The target was PqqA binding protein 2 from Pseudomonas putida.

Target sequence: MNLIDRQQALALGRGLRLDWEPRKACHVLLYAGGIIELNASAGWVLELLDGHSTVATVIDRLAQRFPNVPGLEEDVLAFLEVARAKSWIE

Starting antibody Fv, numbered sequentially along each chain: VH: EVQLVQSGAEVKKPGASVKVSCKASGYTSPSGILHWVRQAPGQGLEWIGGILQLMNTLIYRRKFQGRVTMTADTSTSTVYMELSSLRSEDTAVYYCAREYGGGLAYWGQGTLVTVSS VL: DVQVTQSPSSLSASVGDRVTITCRSSQSVKNQDGKDVFSWYLHKPGKAPQLLIYEASKRASGVPDRFSGSGSGTDFTLTISSLQPEDFATYYCMQNLFFPVTFGQGTKVEIK

Here is the predicted structure of the unmutated complex.
């Protein structure tokens, strides 16, 4: 598994759409075969992936929103590695 | 050594719900997906959904969306799959399985769910 | 959904025979790291499936070297170089790059 480059910009993979599900109060990723429910920080990470902002910038913005969360950067990087391996992001 | 132990067999009537548990022992990486797969009598393997405990991500197949709910209890290393509005065609052996290298390397022993009127 | 077509649906062979089973996915299952997210399983009645091959060609721990996997992208083959009596089972392939995860229909291997 290749490590995520903090200086690269990432975006949602093709055929995926990030949306908000009011009944469950969470972000969802919609794909042709179903739905992925996301926790608050995962939803925020994916919302910030605009194809222009670097991963470093995304992490900085997330840390500002969720201050005093130990290991947040490491969890975000690990999540992005799984998401890339599964083609949720590119 | 990773072991997955599932709850016991269930007999249910149509319209009821069933909740199957899957308890892990041994080391499990938070980046590996735990999958639910079933096999109805005389049929092949059918994927239901999965859970990535890293950032608590729940993946549902459209066929089961609205009828299946997955939850996790990290304090007991247990994942649950609940299937509601049961029909006779939901009769199957239900497996939990944990991913390694994209393959399902560790499997629970299976839970037979029988739906009969 | 990615369709995975497995063939044959069944076969009969003798102990010692070379057996091949093929699968084709409707689109490439190679991820951005260049790995084929494709695997093979052995399944016997009353038991959980057993992983044989992952990443198209890597043998799982404890799997005998008579089992090998090959192929890339869309076309994959499982080979049993010398069939043993314990290899009587149903075999499945699986892609896990795209959700939903999809399995081949299965190949029942019967020993003559």

All structures and binding effects described here were predicted by computer, and none was measured at the bench.

Step 1 combined heavy L58N in CDR-H2 with light L97G in CDR-L3, and the result ranked lower than the starting design. Heavy Leu58 had made a backbone-to-backbone hydrogen bond with target Glu37, and light Leu97 had rested against target Lys86. The variant could not be placed reliably on the target, so its contacts were unknown. Both swaps removed a hydrophobic side chain, but neither could be blamed individually. The starting design remained the running best.

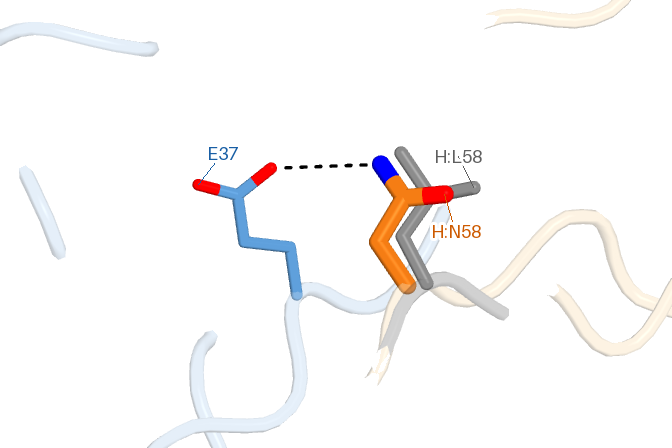
Heavy L58N beside target Glu37, with the old side chain in gray, the new one in orange and the target in blue. Each close-up shows one of several predicted models, with close polar atoms joined by dashes; only those that persist from model to model count as bonds in the text.

Step 2, light N31R in CDR-L1, gave a better predicted binder. Asparagine had only grazed Ala85, in a target helix, whereas arginine lay against it, perhaps because its longer side chain offered more nonpolar surface to the alanine methyl group. Light Asp33 shifted from target Asn2 to Leu3, light Gln32 lost a hydrogen bond to the backbone of target Ile89, and heavy Leu54 reached target Asp75. The swap was carried forward.

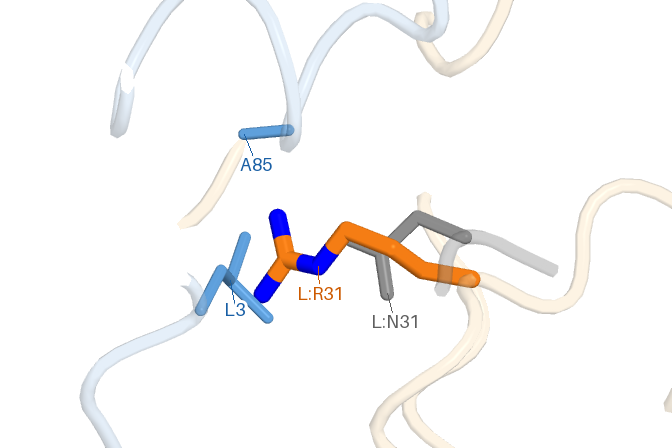
Light N31R with target Leu3 and Ala85.

With heavy L52W in CDR-H2, step 3 came out far behind in the prediction. Leucine had made a hydrophobic contact with Val82 on a target helix, and the tryptophan variant yielded no trustworthy model of the complex. A plausible reading was that the large, rigid indole did not fit a space suited to leucine. Heavy Leu52 stayed.

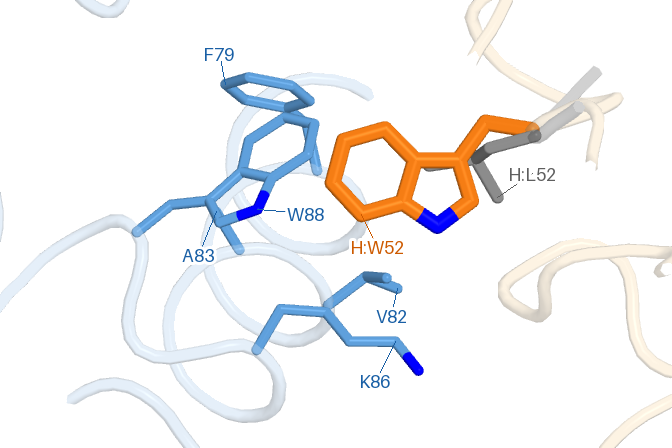
Heavy L52W with target Phe79, Val82, Ala83, Lys86 and Trp88.

Step 4 made heavy G103A in CDR-H3 and ranked about level with the running best. Neither glycine nor alanine touched the target consistently, so the added methyl group apparently had nothing to engage. Elsewhere, heavy Arg62 gained contact with target Gly33, while the backbone of light Asn96 lost its hydrogen bond to target Lys86. The swap was not kept.

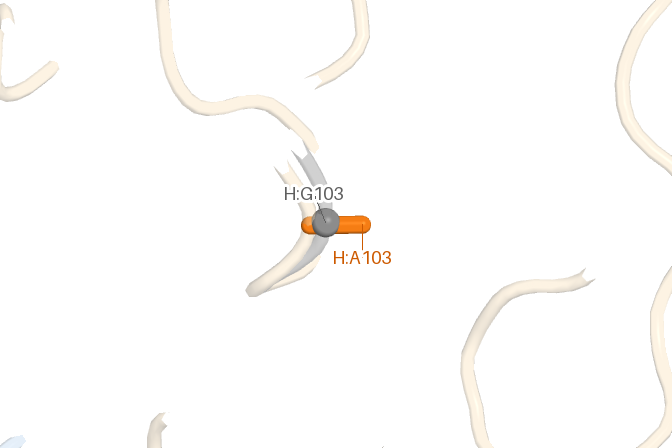
Heavy G103A, with no target residue near enough to be drawn.

Light L97K in CDR-L3, step 5, probably made a poorer predicted binder. Leucine and lysine both only skimmed target Ala85, Lys86 and Ser87. Light Phe98 lost its contact with target Ser87, and light Asp33 moved from target Leu3 back to Asn2. A new positive charge near target Lys86 may have been unfavorable, though the direct contacts did not settle the matter. Light Leu97 was retained.

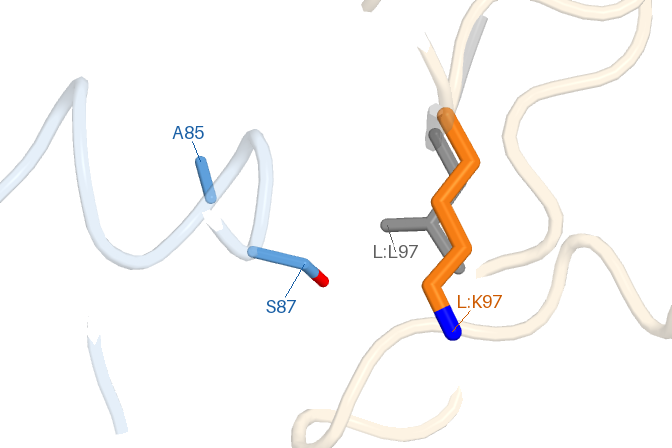
Light L97K near target Ala85 and Ser87.

Step 6 introduced heavy L58W, and the modelled interaction got much weaker. Leucine's contact had been the main-chain hydrogen bond to Glu37 in a target strand, and with tryptophan the binding arrangement became too uncertain to read. Such a bond needs no particular side chain, but it does need the two backbones close together, which a bulky ring may have prevented. The swap was dropped.

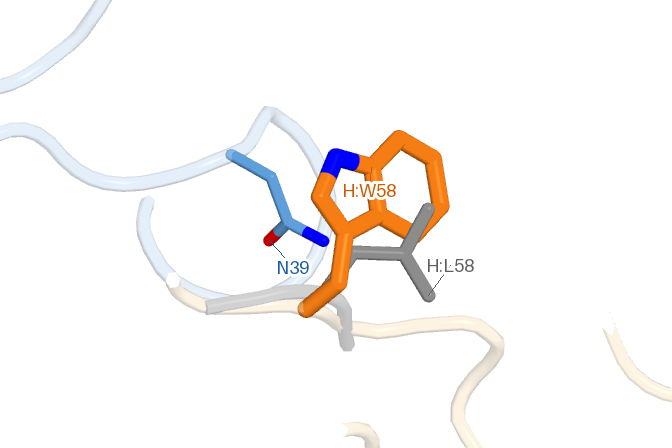
Heavy L58W near target Asn39, with the old binder superimposed on the new pose.

Step 7 paired heavy L58K with light F98Y in CDR-L3 and came out ahead in the prediction. Heavy Lys58 kept the backbone hydrogen bond with target Glu37, and light Tyr98 leaned on target Ser87 as phenylalanine had. Heavy Met55 gained a backbone-to-backbone hydrogen bond and closer contact with target Asn39, suggesting that CDR-H2 sat more snugly. Lysine could in principle complement the acidic Glu37, but no salt bridge appeared, and this step could not separate the two swaps. Both entered the running best.

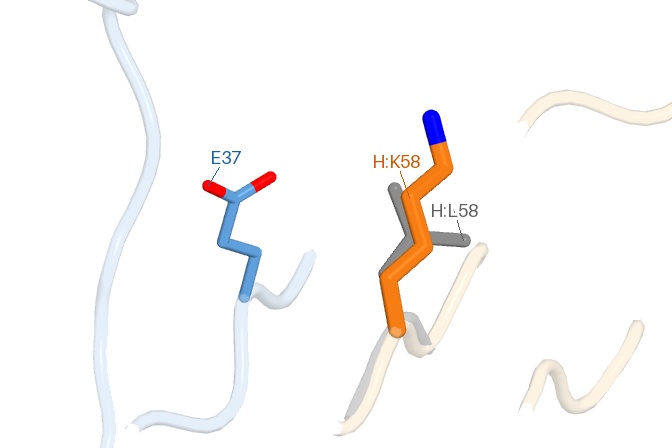
Heavy L58K beside target Glu37.

After heavy G102S in CDR-H3, step 8, the modelled interaction was essentially unchanged. Glycine had made no lasting contact, and serine merely brushed target Lys86. Light Gln32 and heavy Arg62 picked up hydrogen bonds to the target backbone, and heavy Met55 lost touch with target Val76, with no evident net effect. Heavy Gly102 stayed.

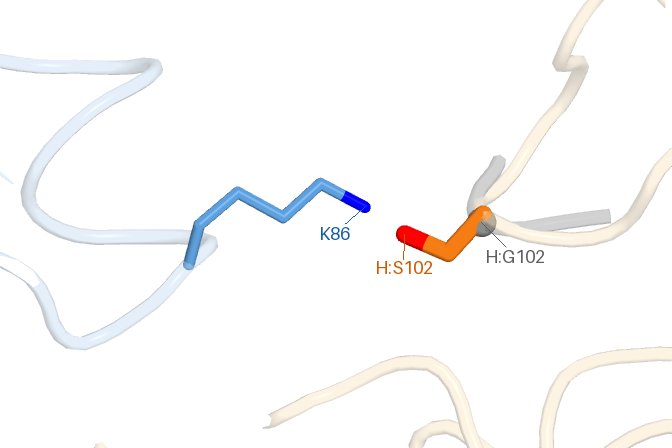
Heavy G102S near target Lys86.

Step 9, heavy M55F in CDR-H2, ranked lower. Methionine had nestled among target Asn39, Ser41, Ala42, Asp75, Val76 and Phe79, a pocket lined mostly by helical residues. Phenylalanine reached the same residues and kept the backbone pairing with Asn39. Farther along, heavy Ile59 and Tyr60 lost their contacts with target Tyr31, although heavy Arg62 and light Phe99 gained hydrogen bonds to it. The rigid ring may have shifted the neighboring segment, but the contacts gave no clear cause. Methionine was retained.

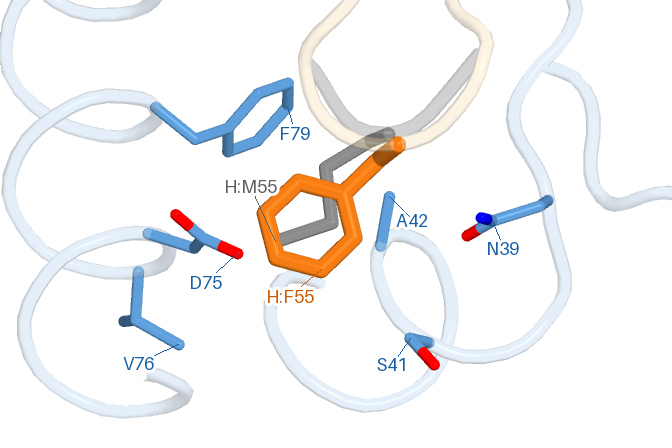
Heavy M55F among target Asn39, Ser41, Ala42, Asp75, Val76 and Phe79.

In step 10, light L97W produced a far poorer predicted binder. Leucine had been only in glancing contact with target Ala85, Lys86 and Ser87, yet no dependable complex emerged with tryptophan. Taken with the lysine result, this hinted that the position had little room for longer or bulkier side chains, or that leucine helped shape CDR-L3. The running best was unchanged.

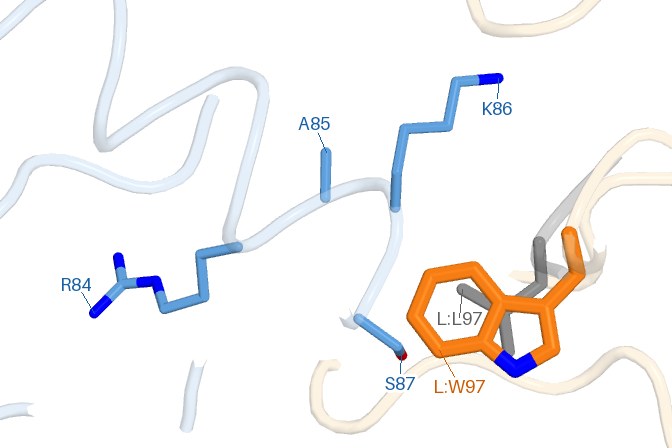
Light L97W with target Arg84, Ala85, Lys86 and Ser87.

Step 11 made heavy N56D in CDR-H2, and the modelled interaction got stronger. Aspartate, like asparagine, only grazed target Glu37, Leu38 and Asn39. The new contacts were on the other chain, where light Gln32 settled against target Leu3 and Arg84. The swap added a negative charge with almost no change in shape, and the local contacts did not explain the gain. Heavy Asp56 joined the running best.

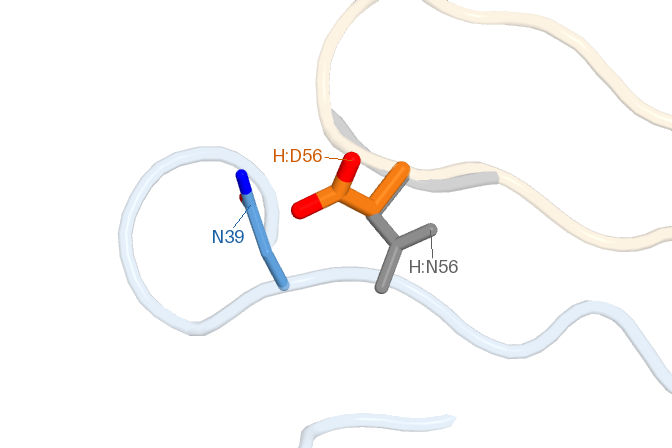
Heavy N56D beside target Asn39.

Step 12 repeated heavy M55F, now next to heavy Asp56, and came out about even in the prediction. Phenylalanine again met the same pocket residues as methionine and kept the backbone pairing with target Asn39, though another hydrogen bond to that residue disappeared. Heavy Leu54 gained contact with target Phe79, and heavy Asp56 with target Asn39. This time no contacts with target Tyr31 were lost, so the cost of the ring seemed to depend on its surroundings. Heavy Met55 stayed.

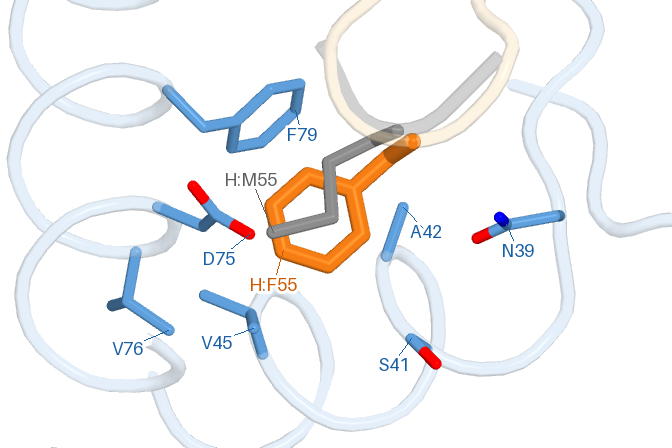
Heavy M55F among target Asn39, Ser41, Ala42, Val45, Asp75, Val76 and Phe79.

Heavy P30R in CDR-H1, step 13, left the ranking about where it was. Proline had no consistent contact with the target, while arginine formed a salt bridge with target Asp75. Ion pairs at the rim of an interface often return little more than they cost in lost hydration and side-chain freedom, which may have applied here. The swap was not adopted.

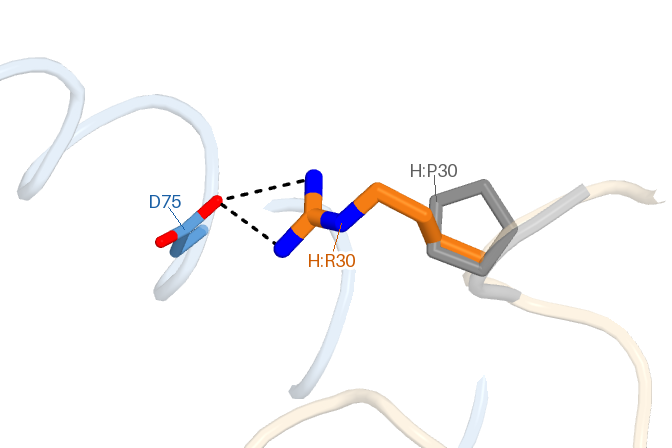
Heavy P30R with target Asp75.

Step 14, heavy M55N, came out behind in the prediction. Asparagine still touched target Asn39 and made a hydrogen bond to it, but lost the backbone-to-backbone pairing and methionine's contacts with target Ser41, Ala42, Asp75, Val76 and Phe79. Among other shifts, heavy Thr57 parted from target Leu38. The short polar side chain presumably left unfilled a pocket that both methionine and phenylalanine could occupy. Methionine was kept.

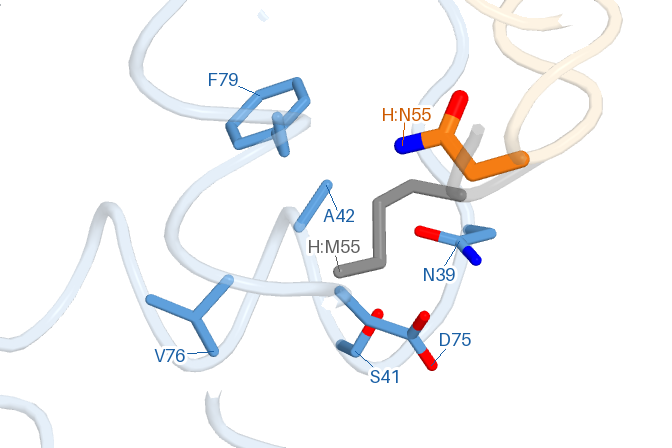
Heavy M55N with target Asn39, Ser41, Ala42, Asp75, Val76 and Phe79.

Step 15 restored the original leucine through heavy K58L, and the design ranked about the same. The backbone hydrogen bond with target Glu37 was present with either residue, while contacts elsewhere were both gained and lost. Lysine's charge therefore looked dispensable. This pointed toward light F98Y as the useful swap in step 7, although it was never tried alone and heavy Asp56 had arrived since. Heavy Lys58 remained.

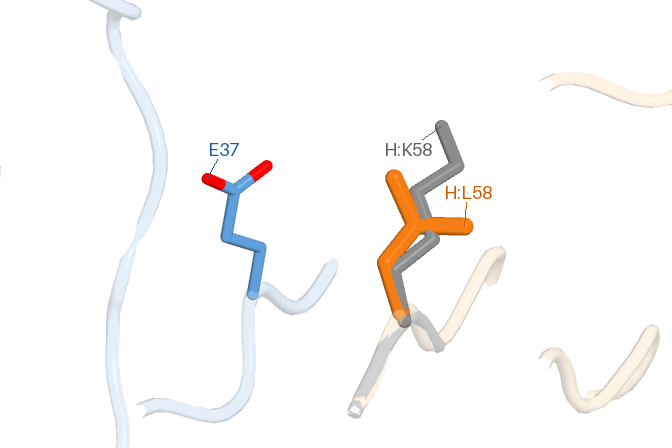
Heavy K58L beside target Glu37.

The best design overall was the one from step 11, carrying heavy N56D and L58K with light N31R and F98Y. It was a far better predicted binder than the starting design, and its interface was modelled with confidence.

Final sequence: VH: EVQLVQSGAEVKKPGASVKVSCKASGYTSPSGILHWVRQAPGQGLEWIGGILQLMDTKIYRRKFQGRVTMTADTSTSTVYMELSSLRSEDTAVYYCAREYGGGLAYWGQGTLVTVSS VL: DVQVTQSPSSLSASVGDRVTITCRSSQSVKRQDGKDVFSWYLHKPGKAPQLLIYEASKRASGVPDRFSGSGSGTDFTLTISSLQPEDFATYYCMQNLYFPVTFGQGTKVEIK

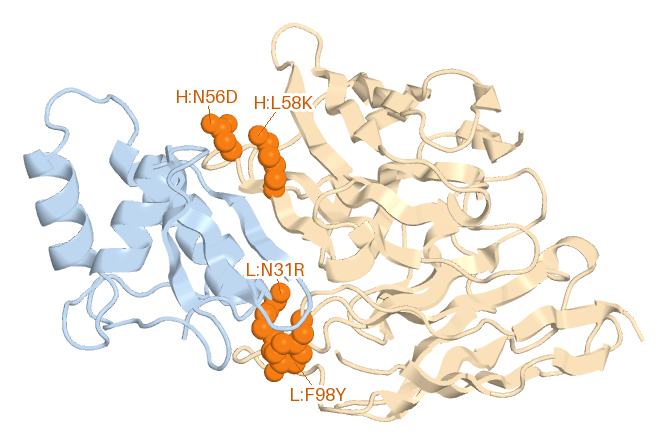
The whole final complex, with the target in pale blue, the binder in pale orange and the side chains that differ from the start as orange spheres.

Taken together, the predictions favored a binder that laid its heavy-chain backbone along the target, pairing heavy Met55, Lys58, Tyr60 and Arg62 with target Asn39, Glu37, Ile35 and Gly33, respectively. Hydrophobic side chains flanked this seam, with heavy Leu52 on target Val82, heavy Met55 in the pocket by target Phe79, and heavy Ile59 and light Phe99 on target Tyr31 and Trp88. Target Lys86 was held by a salt bridge from heavy Glu99 and hydrogen bonds from light Asn96. Of these binder positions, only heavy 52, 55 and 58 were varied, so the roles of the others rested on the modelled structure alone.

The preferred side chains were leucine at heavy 52 and light 97, leucine or lysine at heavy 58, and a large hydrophobic residue at heavy 55, where methionine was more dependable than phenylalanine. The predictions also favored arginine at light 31, aspartate at heavy 56 and, tentatively, tyrosine at light 98. Small additions at heavy 102 and 103 and a salt bridge from heavy 30 brought no clear benefit. The changes to avoid, by these predictions, were a short polar residue at heavy 55, probably lysine at light 97, the combination of heavy Asn58 with light Gly97, and above all tryptophan at heavy 52, heavy 58 or light 97.